Interviewer: The target is a bacterial VOC family protein: MTCRRCYHEPVPSRPRHLGLRHVALHVRAFDATRRFYVDLLGFRVEWEPDGDNVYLTSGADNLALHRAPSDAAARETALDHVGILVREADDVDAWAAYLRAQGVALHGEPRTHRDGARSFYIDDPDGNRVQIIHHPPISGR

The starting minibinder is: QRKLTLPELEAKAARLQAEARRLKKLEKETKSGKLKRRYRRARKRVDKQVAKTEDQVGEARFSKVFAKLNQ

Folding the sequences together gives this model.
């Protein structure tokens, strides 16, 4: 909504941001999903105010898990997956080997895509699709 | 004491979620303040059962993975 009384006011410059570093998920299987990210994937607990909410980090990110409302609709969501970046392409293969050894089912073998990214997918205990990915434009940063 | 299988736990979770939705609808549609509070209390009890059952579902889905991590 434009201010009609301020005809000559300059348009503000676009502010800066640090990118998409925060995701919050509603999860039904809260305890199992928390264990998946903390114990299996190595996220650290940044803040855990109660048994229904936790905020996790691996250093420069924040993944929040909130227990889903009991009346939440069945699991149709716009979110296709969340990507967890790794530094090198070989780290993708190391993660695949580790997760297989822990008994986690992978959605296919690691693949290198036409843009040079290497990745594979797993599901968390709540059914959220998680990608382990080396993405050349951003993984080195 | 009989443990429910994963399919049985999933079915139980679905029934409880449907009950929670039903009670929420009744609470919103009821004009009597006394009945609204009764439905709200019943829904809160069902909410706790949903949370417990969903935690059991997730644990059952990943029980082998979590057992390995404890070793």
């Amino acid at each position: 909504m434009t201010c009609r009384r301020c005809y000559h006011e300059p348009v503000p410059s676009r502010p800066r941001h640090l990118g998409l570093r925060h995701v919050a998920l509603h999860v039904r299987a809260f305890d199992a999903t928390r264990r998946f990210y903390v114990d299996l994937l190595g996220f650290r607990v940044e803040w855990e105010p109660d048994g229904d909410n936790v905020y996790l980090t691996s250093g420069a990110d924040n993944l929040a898990l909130h227990r889903a409302p009991s009346d939440a609709a069945a699991r149709e969501t716009a979110l296709d997956h969340v990507g967890i970046l790794v530094r090198e392409a070989d780290d993708v293969d190391a993660w695949a080997a580790y997760l297989r050894a822990q008994g986690v089912a992978l959605h296919g073998e690691p693949r290198t895509h036409r843009d040079g990214a290497r990745s594979f997918y797993i599901d968390d205990p709540d059914g959220n699709r998680v990608q382990i990915i080396h993405h050349p434009p951003i993984s080195g940063r | 004491q009989r443990k429910l299988t994963l399919p049985e736990l999933e079915a139980k979770a679905a029934r409880l979620q449907a009950e929670a939705r039903r009670l929420k609808k009744l609470e919103k549609e009821t004009k009597s303040g006394k009945l609204k509070r009764r439905y709200r209390r019943a829904r809160k009890r069902v909410d706790k059962q949903v949370a417990k059952t969903e935690d059991q579902v997730g644990e059952a889905r990943f029980s082998k993975v979590f057992a390995k991590l404890n070793q």

Designer: Every structure and outcome here is a computed prediction, not a laboratory measurement.

Interviewer: The binder's D55 hydrogen-bonds to the target's F30 and D31 backbones and salt-bridges with R67. True or false: D55E strengthens predicted binding.

Designer: False; it is essentially unchanged. Glutamate adds contact with A29 and a backbone hydrogen bond to A32, but loses the salt bridge and still sits near negative D31. These changes probably cancel. The starting design remains the template, meaning the best so far, on which each mutant is built.

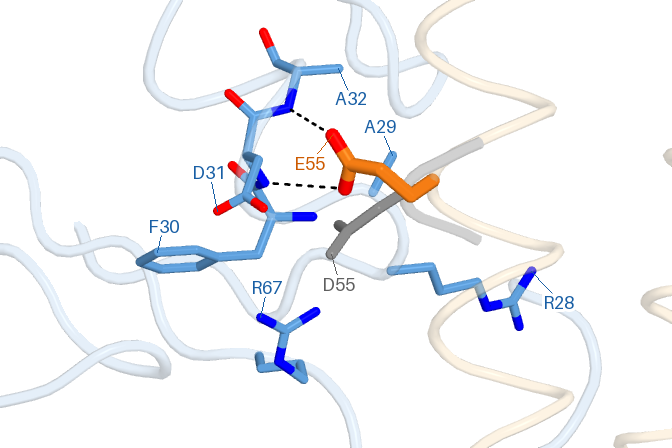
D55E beside target F30, D31, A32 and R67, with the old side chain gray, the new orange and the target blue. Throughout, dashed lines are the polar contacts of just the one model drawn; the text follows the consensus of the predictions, so the two can differ.

Interviewer: Binder L69, in helix 3, rests against target D39 and L40. How does L69V alter recognition?

Designer: Predicted recognition worsens. Valine keeps both partners and adds Q102, so the contacts alone don't explain it. Its lower helix propensity may matter.

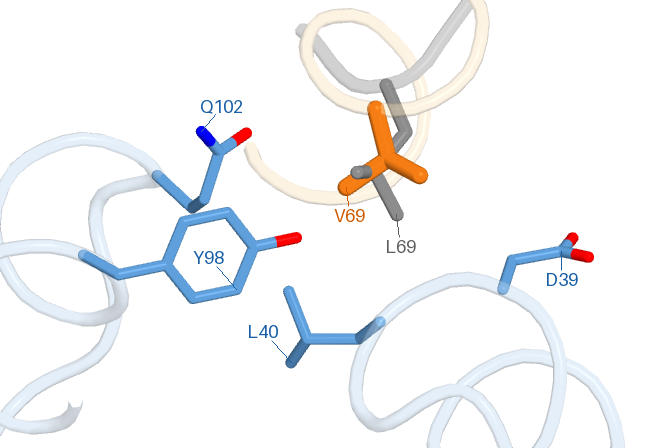
L69V near target D39, L40 and Q102.

Interviewer: Binder A51 touches target R67, while V65 nestles against L40, G103 and V104. Is it correct that A51T+V65L outperforms the template?

Designer: Incorrect; it is predicted to do far worse, with no reliable placement on the target. Either larger side chain might crowd the interface, but their effects cannot be separated.

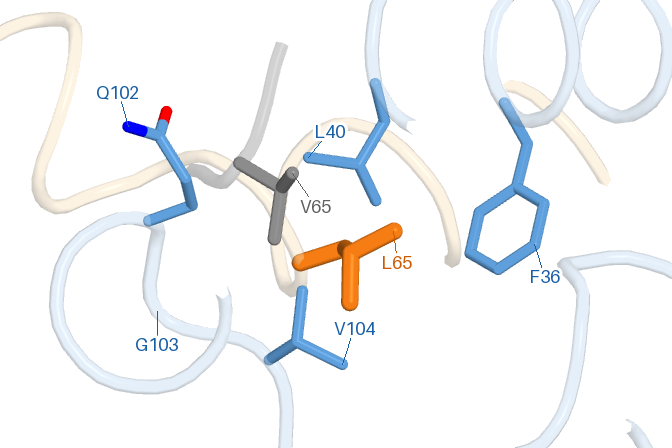
V65L near target L40, G103 and V104.

Interviewer: F62, in a binder loop, lies against target F36, D124 and P125. True or false: F62R strengthens binding.

Designer: False; predicted binding gets much weaker, and no dependable complex emerges. A charged, flexible side chain probably suits this largely nonpolar patch poorly.

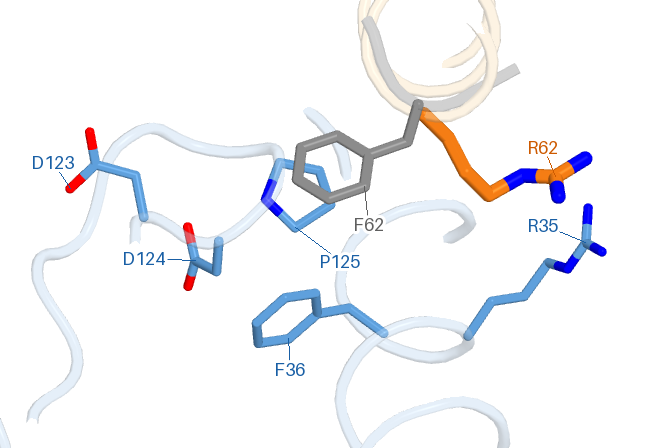
F62R, overlaid on the template's pose, near target F36, D124 and P125.

Interviewer: Binder D47, in helix 2, touches and hydrogen-bonds to target S70. How does D47S alter recognition?

Designer: Modelled recognition is about the same. Serine preserves the hydrogen bond, suggesting that the charge is dispensable. Elsewhere, binder E54 loses its salt bridge to target R28.

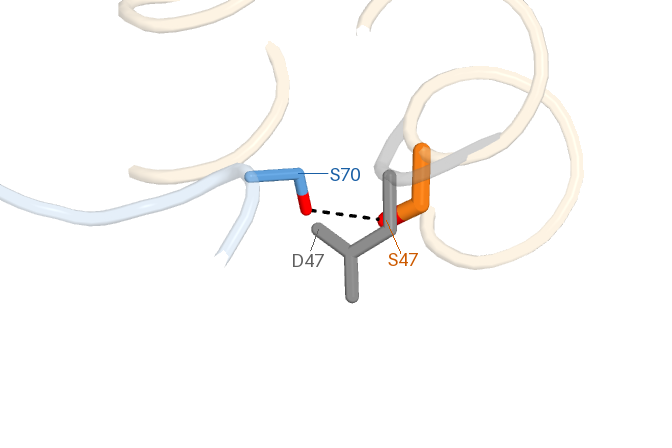
D47S beside target S70.

Interviewer: Back to binder V65, against target L40, G103 and V104. Does V65N outperform the template?

Designer: No, it falls far behind in the prediction, and its bound position is uncertain. Asparagine is close to valine in size, so the likely problem is burying a polar amide against hydrophobic side chains.

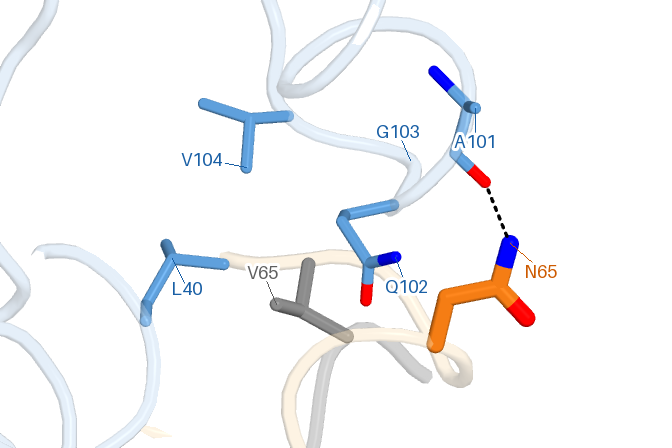
V65N near target L40, G103 and V104.

Interviewer: True or false: F62Y, adding a hydroxyl to the binder ring that meets target F36, D124 and P125, strengthens binding.

Designer: False; expected binding hardly changes. Tyrosine keeps F36 and P125, trading the D124 contact for a hydrogen bond to the D123 backbone. The shared aromatic ring seems to be what counts.

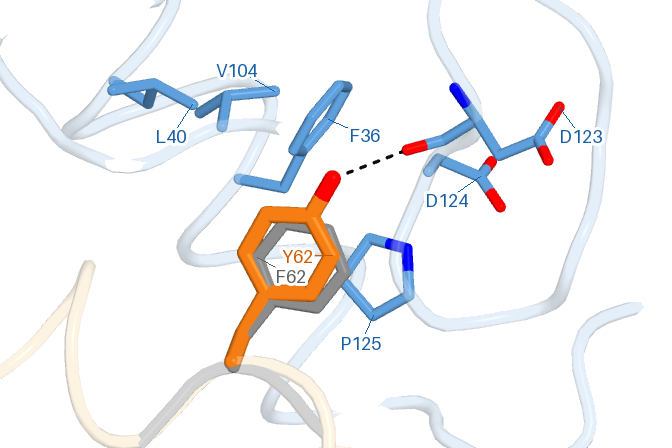
F62Y near target F36, D123 and P125.

Interviewer: Binder V50, in helix 2, leans on target S70. What does V50N do to recognition?

Designer: Predicted recognition stays level. Asparagine still touches S70 and adds a hydrogen bond to it. Unlike at position 65, the amide has a polar partner, which may explain the tolerance.

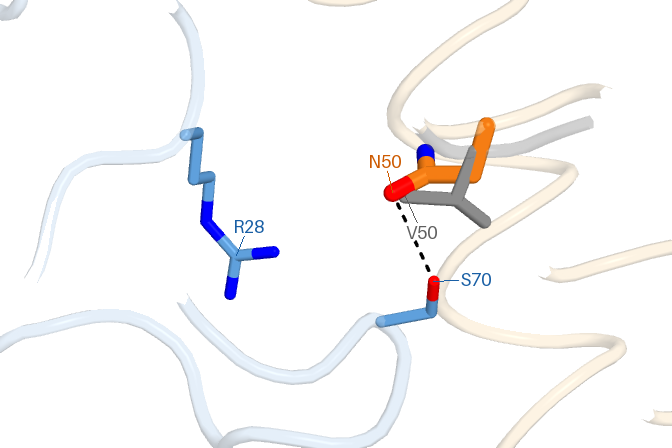
V50N near target R28 and S70.

Interviewer: The binder's own N70, in helix 3, only grazes target R35. Is it correct that N70S beats the template?

Designer: Incorrect; predicted performance is on par. Serine is just as marginal a partner for R35, so presumably little is gained or lost.

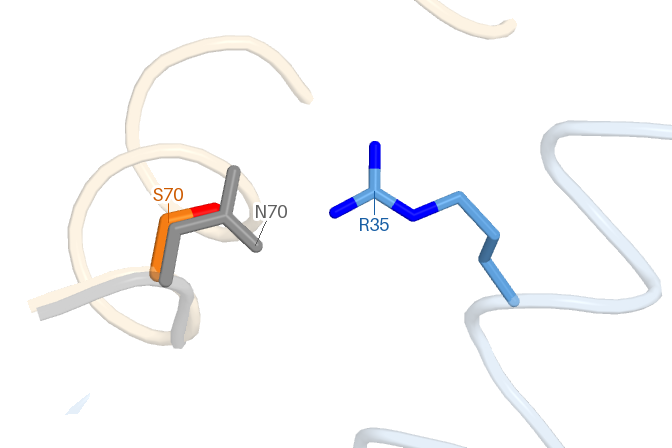
Binder replacement N70S beside target R35.

Interviewer: Binder A20, in helix 1, touches target S70, and L69 meets D39 and L40. True or false: A20G+L69V strengthens binding.

Designer: False; computed binding gets much weaker. Valine again reaches D39, L40 and Q102, while glycine has no lasting target contact. The drop exceeds that of L69V alone, so A20G probably adds harm, through lost packing or a floppier helix.

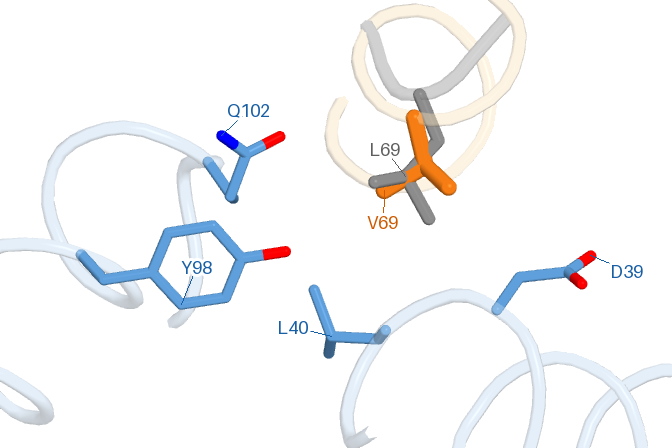
The L69V part of this mutant, near target D39, L40 and Q102.

Interviewer: In helix 2, binder G58 scarcely reaches target A29, A32 and P125, and R61 hydrogen-bonds to the P125 backbone. How does G58M+R61H alter recognition?

Designer: Predicted recognition worsens sharply, leaving no trustworthy docked arrangement. Methionine may overfill the space beside glycine, although histidine could share the blame.

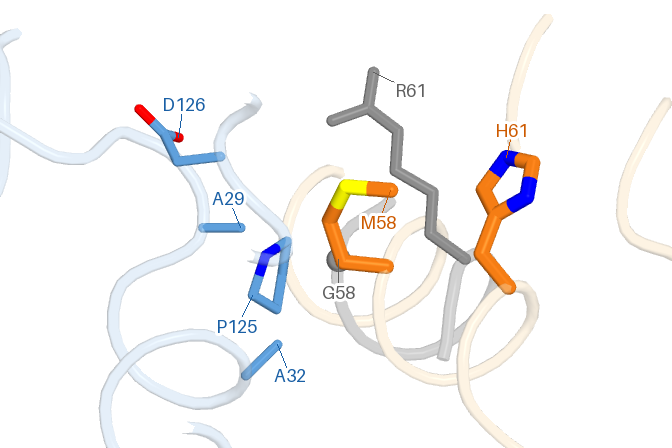
G58M+R61H near target A29, A32 and P125.

Interviewer: R61K shortens the binder side chain that bonds to target P125. Does this mutant outperform the template?

Designer: No, the two are predicted to perform alike. Lysine keeps the charge but merely brushes P125, suggesting that the hydrogen bond is dispensable.

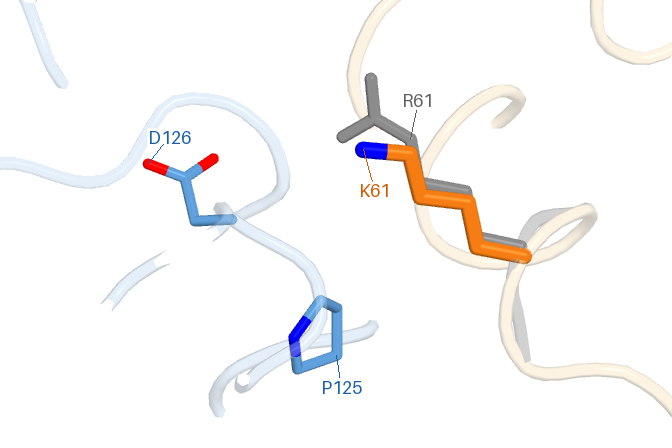
R61K near target P125 and D126.

Interviewer: Binder N70, again, hardly engages target R35. True or false: N70D strengthens binding.

Designer: True, predicted binding improves. Aspartate forms a salt bridge with R35, while binder E59 loses its own bridge to that arginine. Since neutral serine makes no difference, the negative charge is the likely benefit. N70D joins the template.

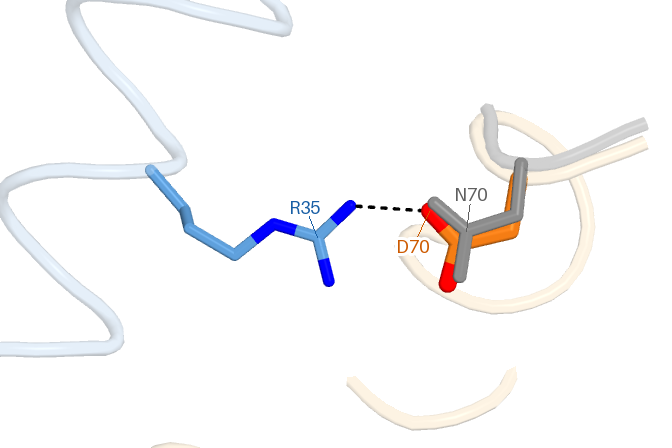
N70D beside target R35.

Interviewer: Binder L69 still sits against target D39 and L40. How does L69Y alter recognition?

Designer: Modelled recognition worsens. Tyrosine retains both contacts and adds a hydrogen bond to the D39 backbone, so the contacts offer no explanation. With both smaller and larger replacements losing, leucine's shape may simply fit better.

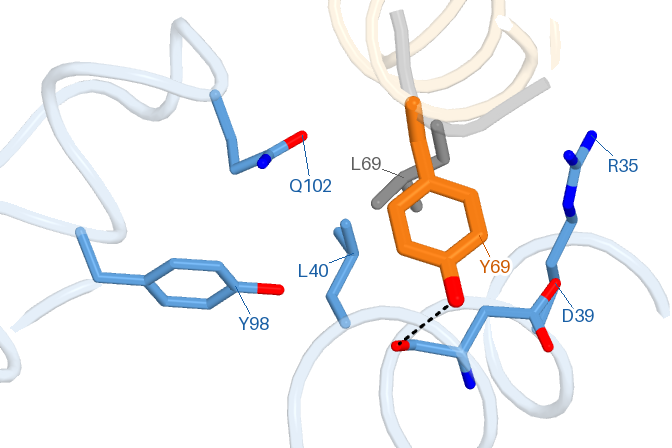
L69Y near target D39 and L40.

Interviewer: Binder K24, in helix 1, touches and salt-bridges with target D71, and F62 meets F36, D124 and P125. Is it correct that K24Y+F62I outperforms the template?

Designer: Incorrect; it is predicted to underperform. Tyrosine touches D71 without pairing charges, and isoleucine keeps F36 and P125 but loses D124. The missing salt bridge, the missing ring at position 62, or both could be responsible.

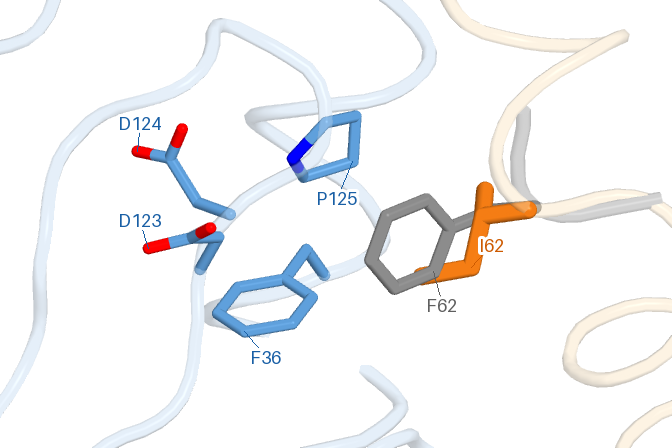
F62I near target F36, D124 and P125.

Interviewer: Binder E54, in helix 2, now lies against target R28 without a salt bridge. True or false: E54F strengthens binding.

Designer: True, expected binding improves. Phenylalanine also rests on R28, and binder Q17 gains a hydrogen bond to the target's A72 backbone. An aromatic face can stack against arginine's flat, charged group, which may explain the gain. E54F is carried forward.

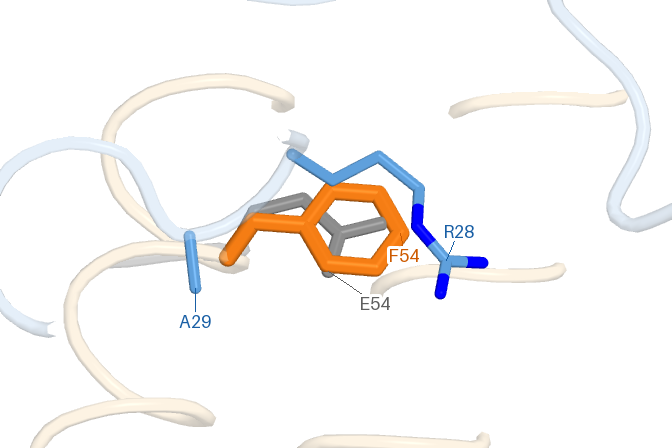
E54F near target R28 and A29.

Interviewer: Binder A20 contacts target S70. How does A20V alter recognition?

Designer: Predicted recognition is essentially unchanged. Valine keeps that contact, and binder R21 gains a hydrogen bond to the target's D71 backbone. The extra bulk apparently fits but adds little, so the template keeps alanine.

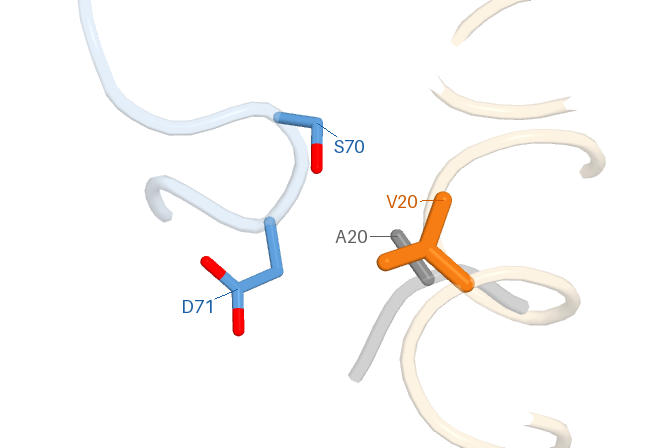
A20V near target S70 and D71.

Interviewer: With binder A20 on target S70, and G58 only skimming A29, A32 and P125, is it correct that A20V+G58A outperforms the template?

Designer: Correct; it is predicted to bind better, and both replacements are kept. V20 touches S70 and D71, and A58 settles against P125. Binder F54 and D55 gain contact with target A29, although D55 loses its salt bridge and R61 and K68 lose their hydrogen bonds to the target backbone. Because A20V alone changes little, G58A probably supplies the gain, by itself or together with valine. Its methyl group may fill a small gap and steady helix 2.

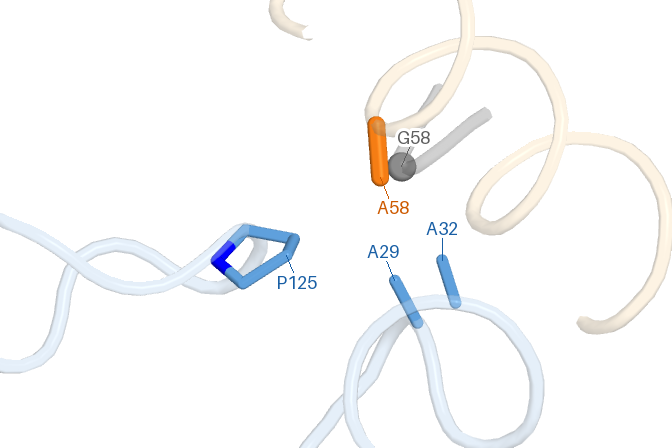
G58A near target A29, A32 and P125.

Interviewer: Which design is best overall?

Designer: A20V+E54F+G58A+N70D has a confidently modelled interface and is predicted to bind far better than the start: QRKLTLPELEAKAARLQAEVRRLKKLEKETKSGKLKRRYRRARKRVDKQVAKTFDQVAEARFSKVFAKLDQ

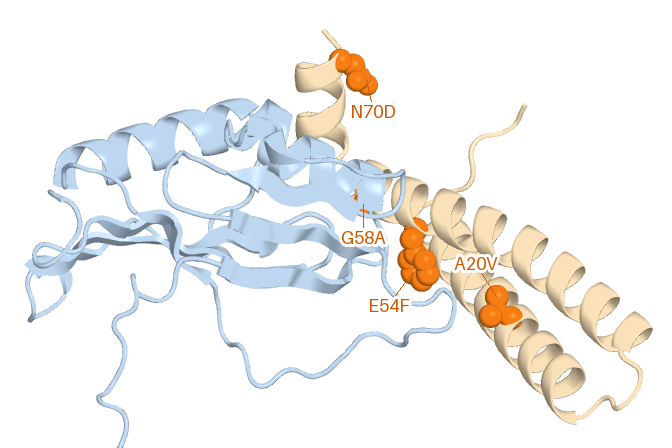
The whole final complex, with the target pale blue, the binder pale orange and the side chains of A20V+E54F+G58A+N70D as orange spheres.

Interviewer: What does this target want from a binder?

Designer: The predictions favor a closely fitted hydrophobic core: an aromatic ring at binder position 62 against target F36 and P125, valine at 65 against L40 and V104, and leucine at 69 against D39 and L40. Around it, they favor aspartate at 70 facing R35, phenylalanine at 54 on R28, and alanine at 58 against P125, accompanied by valine at 20. Binder positions 47, 50, 55 and 61 each tolerate a modest polar replacement, and extra hydrogen bonds alone promise little.

They argue against arginine at 62, a polar amide at 65, valine or tyrosine at 69, and probably glycine at 20. Extra bulk at 51 or 65, a long side chain at 58 and loss of lysine at 24 are also suspect, though that evidence comes only from paired replacements.